The target is a nitroreductase from Actinomycetes.

Target sequence: MTLSGTYEPSPFRRIRDQVALYEATDGREGGMLEDRPVIILTHRGATTGKLRKTPLIRIEHDGGYLVVASYGGAPTHPVWYYNLLAHPLVEVRDGAITRTMHAREVSGAAKTELWKTADTAWPHFPEYRARTDRELPMFLLGSP

Starting minibinder: NYENLSEEQKQDVEDLMNFIAEKFPEYAGKYDKISDDVWEKIIAAVQDADQIYIEKDPKKGIIIHFFKGPGVYVVTLR

In silico complex, binder last:
Amino acid sequence: MTLSGTYEPSPFRRIRDQVALYEATDGREGGMLEDRPVIILTHRGATTGKLRKTPLIRIEHDGGYLVVASYGGAPTHPVWYYNLLAHPLVEVRDGAITRTMHAREVSGAAKTELWKTADTAWPHFPEYRARTDRELPMFLLGSP
Amino acid sequence: NYENLSEEQKQDVEDLMNFIAEKFPEYAGKYDKISDDVWEKIIAAVQDADQIYIEKDPKKGIIIHFFKGPGVYVVTLR
């Protein structure tokens, strides 16, 4: 099942161009951040119902993905965090492959263990955690 | 100088100013003429950033956070 709805591109040229380039090249261009692979998360606006696309560091886990709402350590959660809470059905584009997936927020001991996986995939997460008092949310993306 | 920016660089500044005006309407038009040193900082940061976070502060004005890897660069528009 593919998400349907009006696509609203990022208000920032760099991000919307990255998404377009990623999708046009199956991730061969726009698919890396500091030599780490990127996925494109398609999510539905909690208020607008419009589809949004967000590049995120690829973190594979148990045949699905882990996504971290770090926002570089900003003091508030990124908008896509609230979108996933309201509409947990998402699409993940990983290179040429698109999957419809279900987002489940992780907490407690499981989250503590998953930080090991996340920090391996993106070594800057510890700095983000240190930059803010906000507990950085995590979601596991799996089969619907 | 702003007039010497590429079209992409001009678009990056415009996107940021339009976002501020839309999200914080009370600041619309306040930054129509940005000083040369401020937009030079913005241009370099916008093109390099992984994430951009914008907030308003009652005393300081608009605060723009540019995140890149472990770093953050901050520009304040008063």

All structures and binding effects described here are computed rather than measured, and they may be mistaken.

## Trial 1: D12N and A49V

With D12N and A49V in place, the binder is predicted to fall far behind the starting design. Binder Asp12, in the first helix, forms a salt bridge with target Arg13, which neutral asparagine cannot do. Binder Ala49, in a loop, hydrogen-bonds through its backbone to target Arg14, where a branched valine may fit poorly. The variant has no reliable bound structure, and either edit could be responsible. The starting sequence remains the working design.

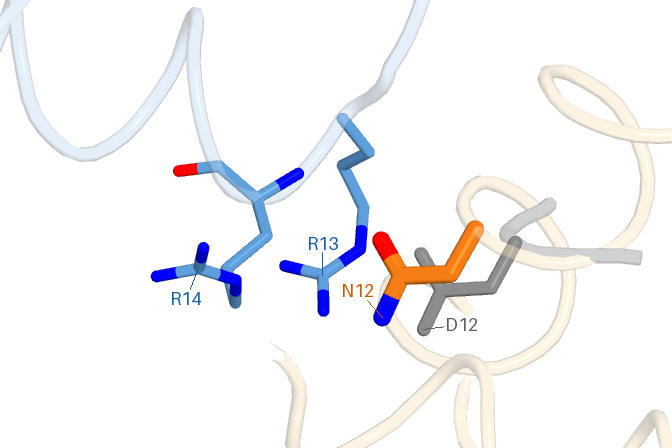
D12N laid onto the earlier pose near target Arg13 and Arg14, with the old side chain gray, the new one orange and target residues blue. Throughout, dashed lines are the polar contacts of just the one model drawn; the text counts only contacts that most of the models share.

## Trial 2: D15Y

For the D15Y variant, predicted affinity declines sharply. Binder Asp15, also in the first helix, rests against target Pro11 and Phe12, hydrogen-bonds to the backbone of Arg13 and pairs with the charge of Arg16. Tyrosine replaces this compact carboxylate with a large, neutral ring, which probably cannot sustain the polar network. No convincing placement emerges, and Asp15 stays.

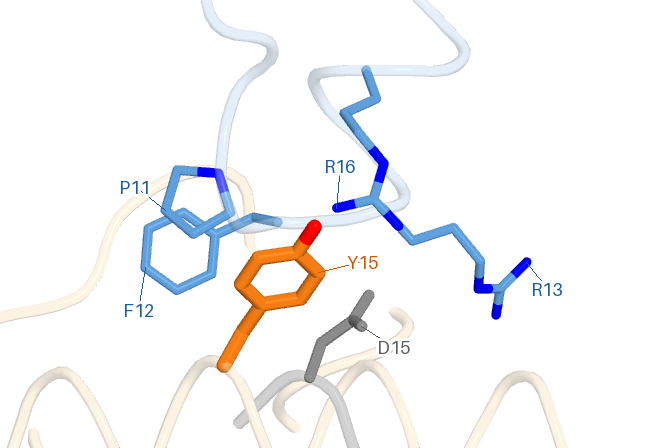
D15Y with target Pro11, Phe12, Arg13 and Arg16.

## Trial 3: F67R

Here F67R greatly lowers predicted binding. Phe67, on the binder's second strand, lies against target Gly72, Ala74 and Arg131. Arginine gives up the flat, nonpolar ring and would bring a positive charge close to that of target Arg131. Either change could explain why the variant cannot be placed with confidence. The edit is dropped.

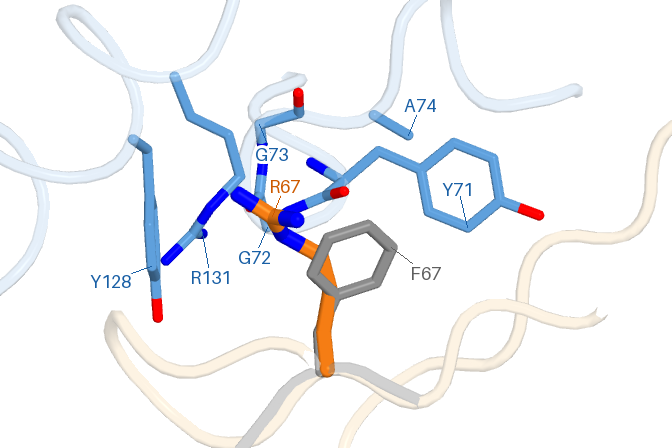
F67R laid onto the earlier pose near target Gly72, Ala74 and Arg131.

## Trial 4: D50E and P70G

With D50E and P70G in place, the binder is predicted to outbind the working design by a wide margin. Both edits lie in loops. Like the aspartate before it, binder Glu50 touches target Leu33 and sits near the like charge of Glu34. Its backbone no longer hydrogen-bonds to target Arg14, but that of binder Gln47 now does.

Binder Pro70 leans on target His124 and Glu127 and makes a backbone hydrogen bond to Arg131. Glycine keeps that bond and trades the packing for a backbone bond to target His124, perhaps because a more flexible loop can orient itself better. This trial alone cannot divide the credit, and both edits enter the working design.

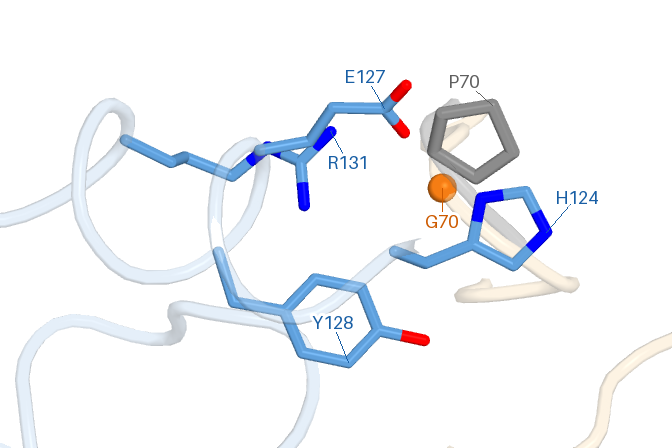
P70G with target His124, Glu127, Tyr128 and Arg131.

## Trial 5: Q11D, D12L and Q51W

For the variant carrying Q11D, D12L and Q51W, computed affinity falls steeply. Binder Gln11 and Asp12 both touch target Arg13, while binder Gln51, in a loop, meets target Tyr71. Leucine cannot keep the salt bridge of Asp12, and the new acid next door apparently does not rescue the variant. Tryptophan may also be too bulky. With no dependable structure, the causes remain entangled, and none of the edits is kept.

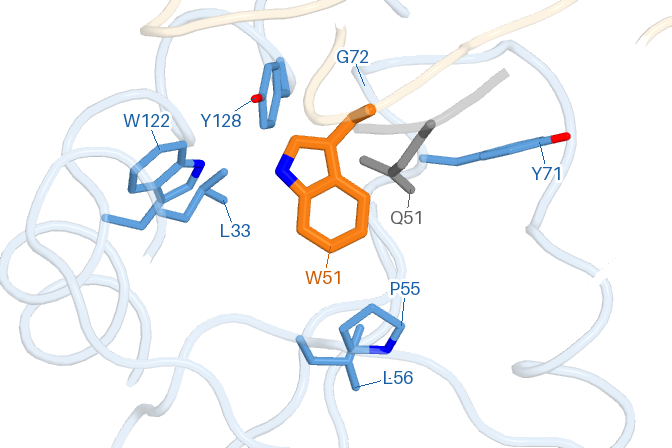
Q51W with nearby target residues, including Leu33, Tyr71 and Trp122.

## Trial 6: E50D

Here E50D keeps predicted binding about steady. Either acid at binder position 50 touches target Leu33 and lies near Glu34, and the return of a contact between binder Phe67 and target Arg131 brings no clear benefit. Because this variant differs from the start only by P70G, it points to that glycine as the source of the gain in trial 4. The working design retains Glu50.

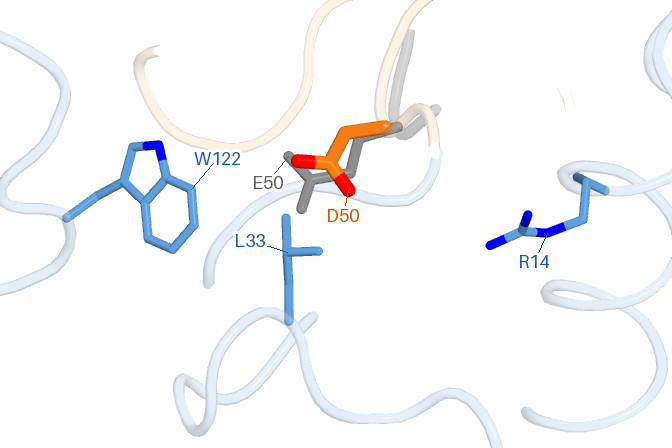
E50D with target Arg14, Leu33 and Trp122.

## Trial 7: Q47G and Q51D

With Q47G and Q51D in place, the binder is expected to bind much more weakly than the working design. Glycine could loosen the loop where the backbone of binder Gln47 bonds to target Arg14. Aspartate at binder position 51 offers the ring of target Tyr71 a shorter, charged neighbor that is costly to shield from water. The bound structure is too uncertain to test either idea, and the pair is set aside.

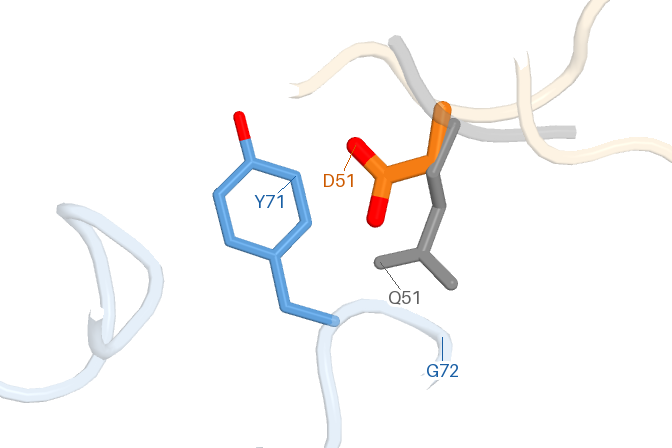
Q51D laid onto the earlier pose near target Tyr71 and Gly72.

## Trial 8: D12T

For the D12T variant, modelled affinity drops a long way. Binder Asp12 both touches target Arg13 and forms a salt bridge with it, whereas the threonine variant has no well-defined placement. Threonine is small and polar but uncharged, so this lone edit suggests that the charge matters. That reading also fits the asparagine and leucine variants, and Asp12 stays.

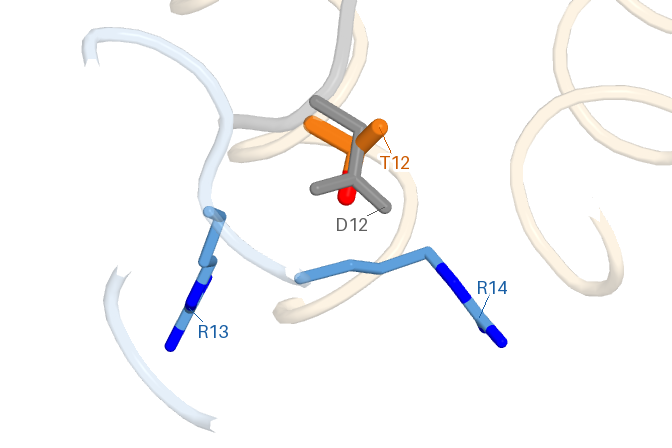
D12T with target Arg13 and Arg14.

## Trial 9: E8D and Y53F

Here E8D and Y53F together lower predicted binding severely. In the binder's first helix, Asp8 keeps the contact that Glu8 makes with target Arg13 and adds a salt bridge. On the first strand, binder Tyr53 covers target Tyr71, Ala74, Pro75 and Thr76, and phenylalanine loses the contact with Thr76. The missing hydroxyl may matter, but such modest changes do not readily explain so large a loss. Neither edit is kept.

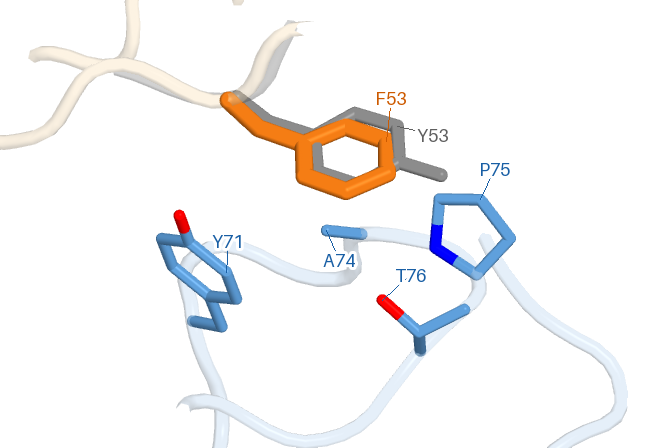
Y53F with target Tyr71, Ala74, Pro75 and Thr76.

## Trial 10: E8D, D15S and F19L

With E8D, D15S and F19L in its first helix, the binder is predicted to underperform the working design. Binder Asp8 still touches target Arg13. Binder Ser15 stays against target Pro11 and Phe12, but bonds to the backbone of Pro11 instead of Arg13 and loses the salt bridge to Arg16. Binder Phe19 spans target Pro11 and Phe12, while leucine reaches only Phe12.

Elsewhere, binder Gln11 and Gln47 let go of target Arg13 and Arg14, respectively, suggesting a generally looser hold on this segment. The edits are discarded. Since E8D accompanies a smaller loss here, Y53F probably contributes to the result of trial 9.

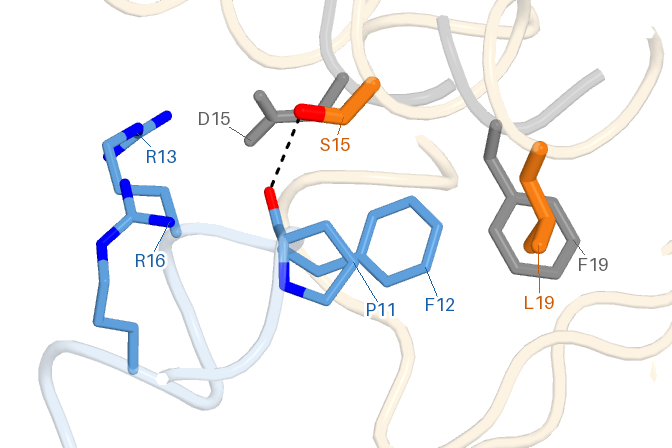
D15S and F19L with target Pro11, Phe12, Arg13 and Arg16.

## Trial 11: Q47G, I54V and Y73K

For the variant combining Q47G, I54V and Y73K, predicted affinity improves. Binder Gly47 gives up the backbone bond to target Arg14 and only grazes Arg13 and Arg14. Positions 54 and 73, on the binder's first and third strands, have no lasting contact with the target before or after, so the contacts do not explain the gain. All three edits join the working design. The tolerance of Gly47 here makes Q51D the likelier culprit in trial 7.

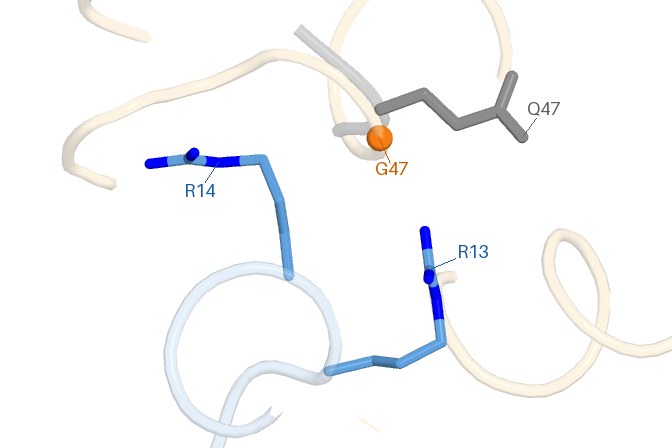
Q47G with target Arg13 and Arg14.

## Trial 12: D15Q and G70N

Here D15Q and G70N sharply reduce computed binding. Glutamine lacks the charge that binder Asp15 offers target Arg16, and may be too long to bond to the backbone of Arg13. Asparagine adds a side chain where the backbone of binder Gly70 meets target His124 and Arg131, possibly crowding the loop. No trustworthy structure is available to separate these effects, and both edits are dropped.

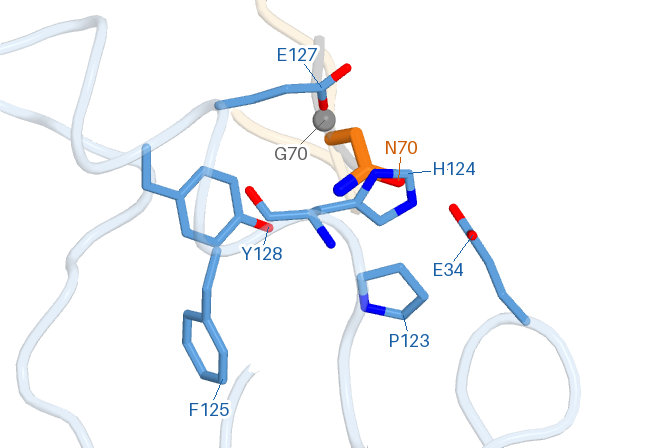
G70N laid onto the earlier pose near target Glu34, His124, Glu127 and Tyr128.

## Trial 13: G47Q

With G47Q in place, the binder appears to match the working design in predicted affinity. The restored glutamine only brushes target Arg14, much as glycine does. Binder position 47 thus seems to matter little in this setting, leaving I54V, Y73K or both to account for trial 11, perhaps through the binder's own fold. The working design keeps Gly47.

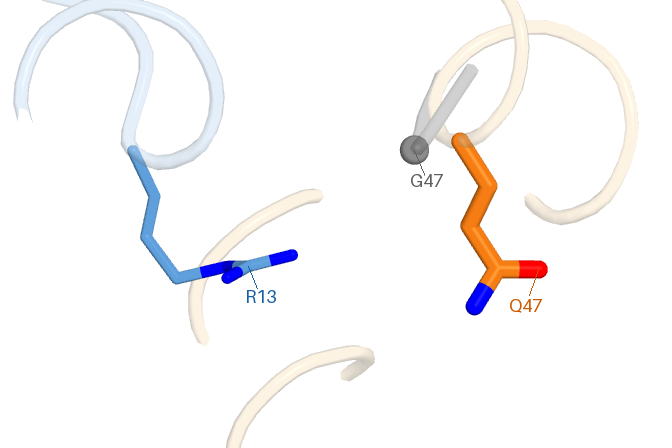
G47Q with target Arg13.

## Trial 14: F19L and Y53N

For the variant with F19L and Y53N, expected affinity declines steeply. The binder loses the ring of Phe19, which meets target Pro11 and Phe12, and that of Tyr53, which lies across target Tyr71, Ala74, Pro75 and Thr76. Small, polar asparagine is unlikely to cover the latter surface. This variant has no clear placement, whereas the Leu19 variant of trial 10 does, so suspicion falls more on Y53N. Neither edit is carried forward.

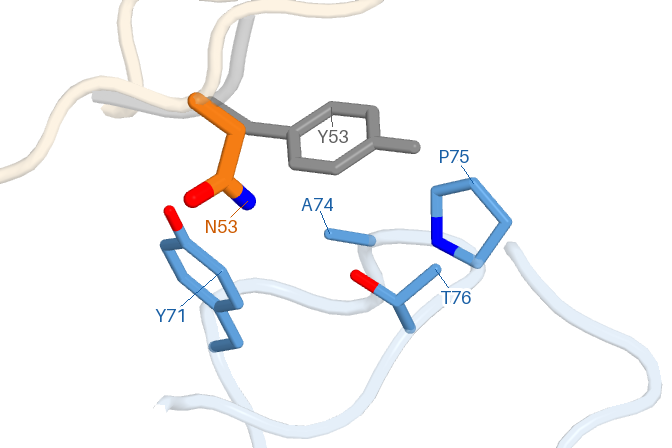
Y53N laid onto the earlier pose near target Tyr71, Ala74, Pro75 and Thr76.

## Trial 15: D15L and E50R

Here D15L and E50R greatly weaken predicted binding. Arginine at binder position 50 could in principle complement target Glu34, but it also brings positive charge toward target Arg14. Leucine can make neither the hydrogen bond nor the salt bridge of binder Asp15. The complex cannot be modelled reliably, and losing Asp15 may be explanation enough, so little can be concluded about Arg50. The working design is unchanged.

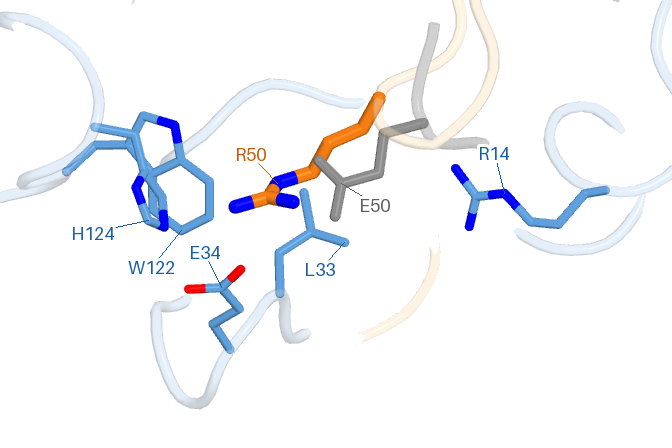
E50R laid onto the earlier pose near target Arg14, Leu33 and Glu34.

## Trial 16: S35P

With S35P in place, the binder is predicted to outbind the working design. Position 35 lies in a binder loop, where neither serine nor proline makes sustained contact with the target. The changes appear elsewhere: binder Glu8 gains a salt bridge to target Arg14, binder Glu50 settles against target Pro78 and Trp80, and binder Tyr53 leaves target Thr76. Proline restricts the backbone, so it may act indirectly by altering how the binder presents its surface. The edit joins the working design.

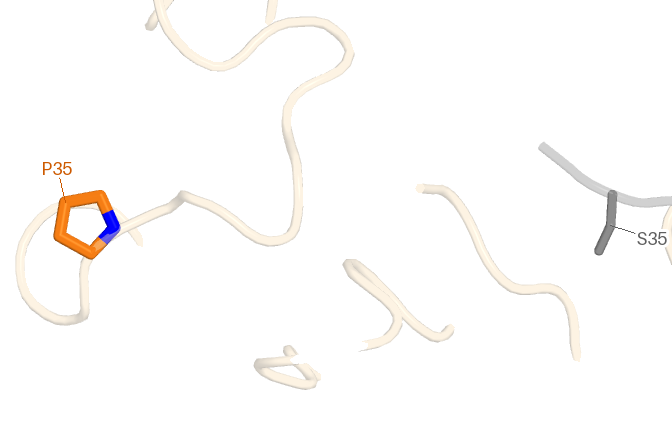
S35P, with the old binder laid onto the new pose and no target residue close enough to draw.

## Trial 17: G47S

For the G47S variant, computed affinity declines. In the working design, binder Gly47 now shares a backbone-to-backbone hydrogen bond with target Val79. With serine, the binder shifts and this backbone bonds to target Arg14 instead. Binder Glu8 moves from target Arg14 to Arg13, while binder Asp12 leaves target Phe12 and pairs with Arg13.

Glycine may permit a close approach to target Val79 that a side chain hinders. That bond is absent in trial 13, which could explain why glutamine is tolerated there. Gly47 stays.

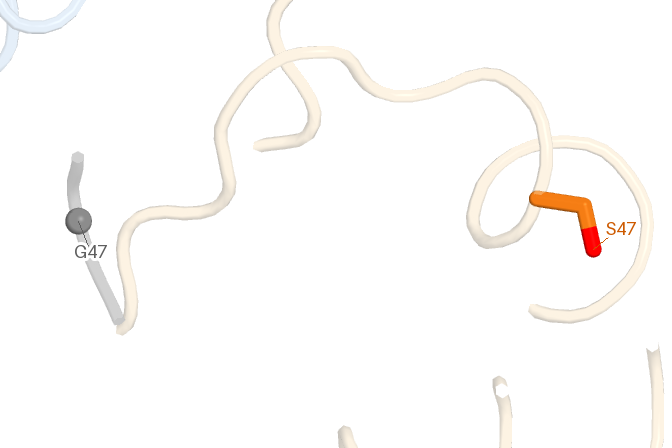
G47S, with the old binder laid onto the new pose and no target residue close enough to draw.

## The best design

The best design overall is that of trial 16, which carries S35P, Q47G, D50E, I54V, P70G and Y73K and is predicted to bind far better than the start.

Final sequence: NYENLSEEQKQDVEDLMNFIAEKFPEYAGKYDKIPDDVWEKIIAAVGDAEQIYVEKDPKKGIIIHFFKGGGVKVVTLR

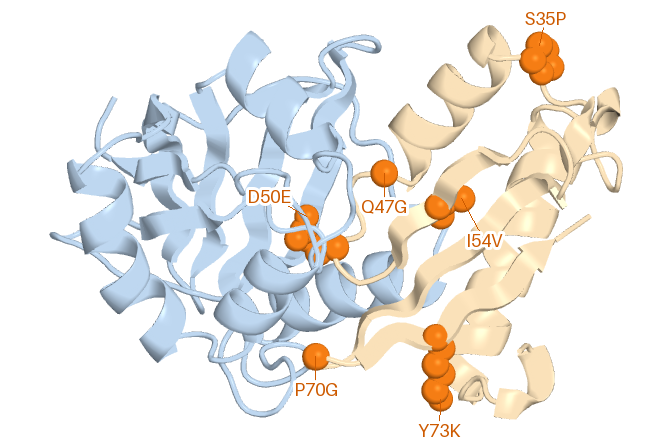
The whole final complex, with the target pale blue, the binder pale orange and the side chains that differ from the start as orange spheres.

## What this target wants

The predictions favor an acidic first helix facing the target's arginines. In the final model, binder Glu8 and Asp12 pair with target Arg14, and binder Glu14 and Asp15 with target Arg13. Aspartate is best supported at positions 12 and 15, where every variant with a neutral replacement fares worse. Nearby, target Pro11 and Phe12 receive nonpolar cover from binder Phe19, Val46, Ala49 and Ile52.

Around target Tyr71 and Ala74, the predictions favor the aromatic rings of binder Tyr53 and Phe67. In the binder's loop before the first strand, Asp48 pairs with target Arg52, and Glu50 hydrogen-bonds to target Trp80 and the backbone of Tyr71, although glutamate shows no advantage over aspartate in the earlier comparison.

Glycine is favored where the binder's backbone makes the contact: at position 70 against target His124 and Arg131 and, once binder Pro35 is present, at position 47 against target Val79. Away from the interface, the predictions favor that proline, along with binder Val54 and Lys73 taken together.

They argue against neutralizing binder Asp12 or Asp15, placing arginine at position 67, or adding side chains to those glycines. Less firmly, because the edits come only in combinations, they also discourage replacing binder Phe19, Gln51 or Tyr53.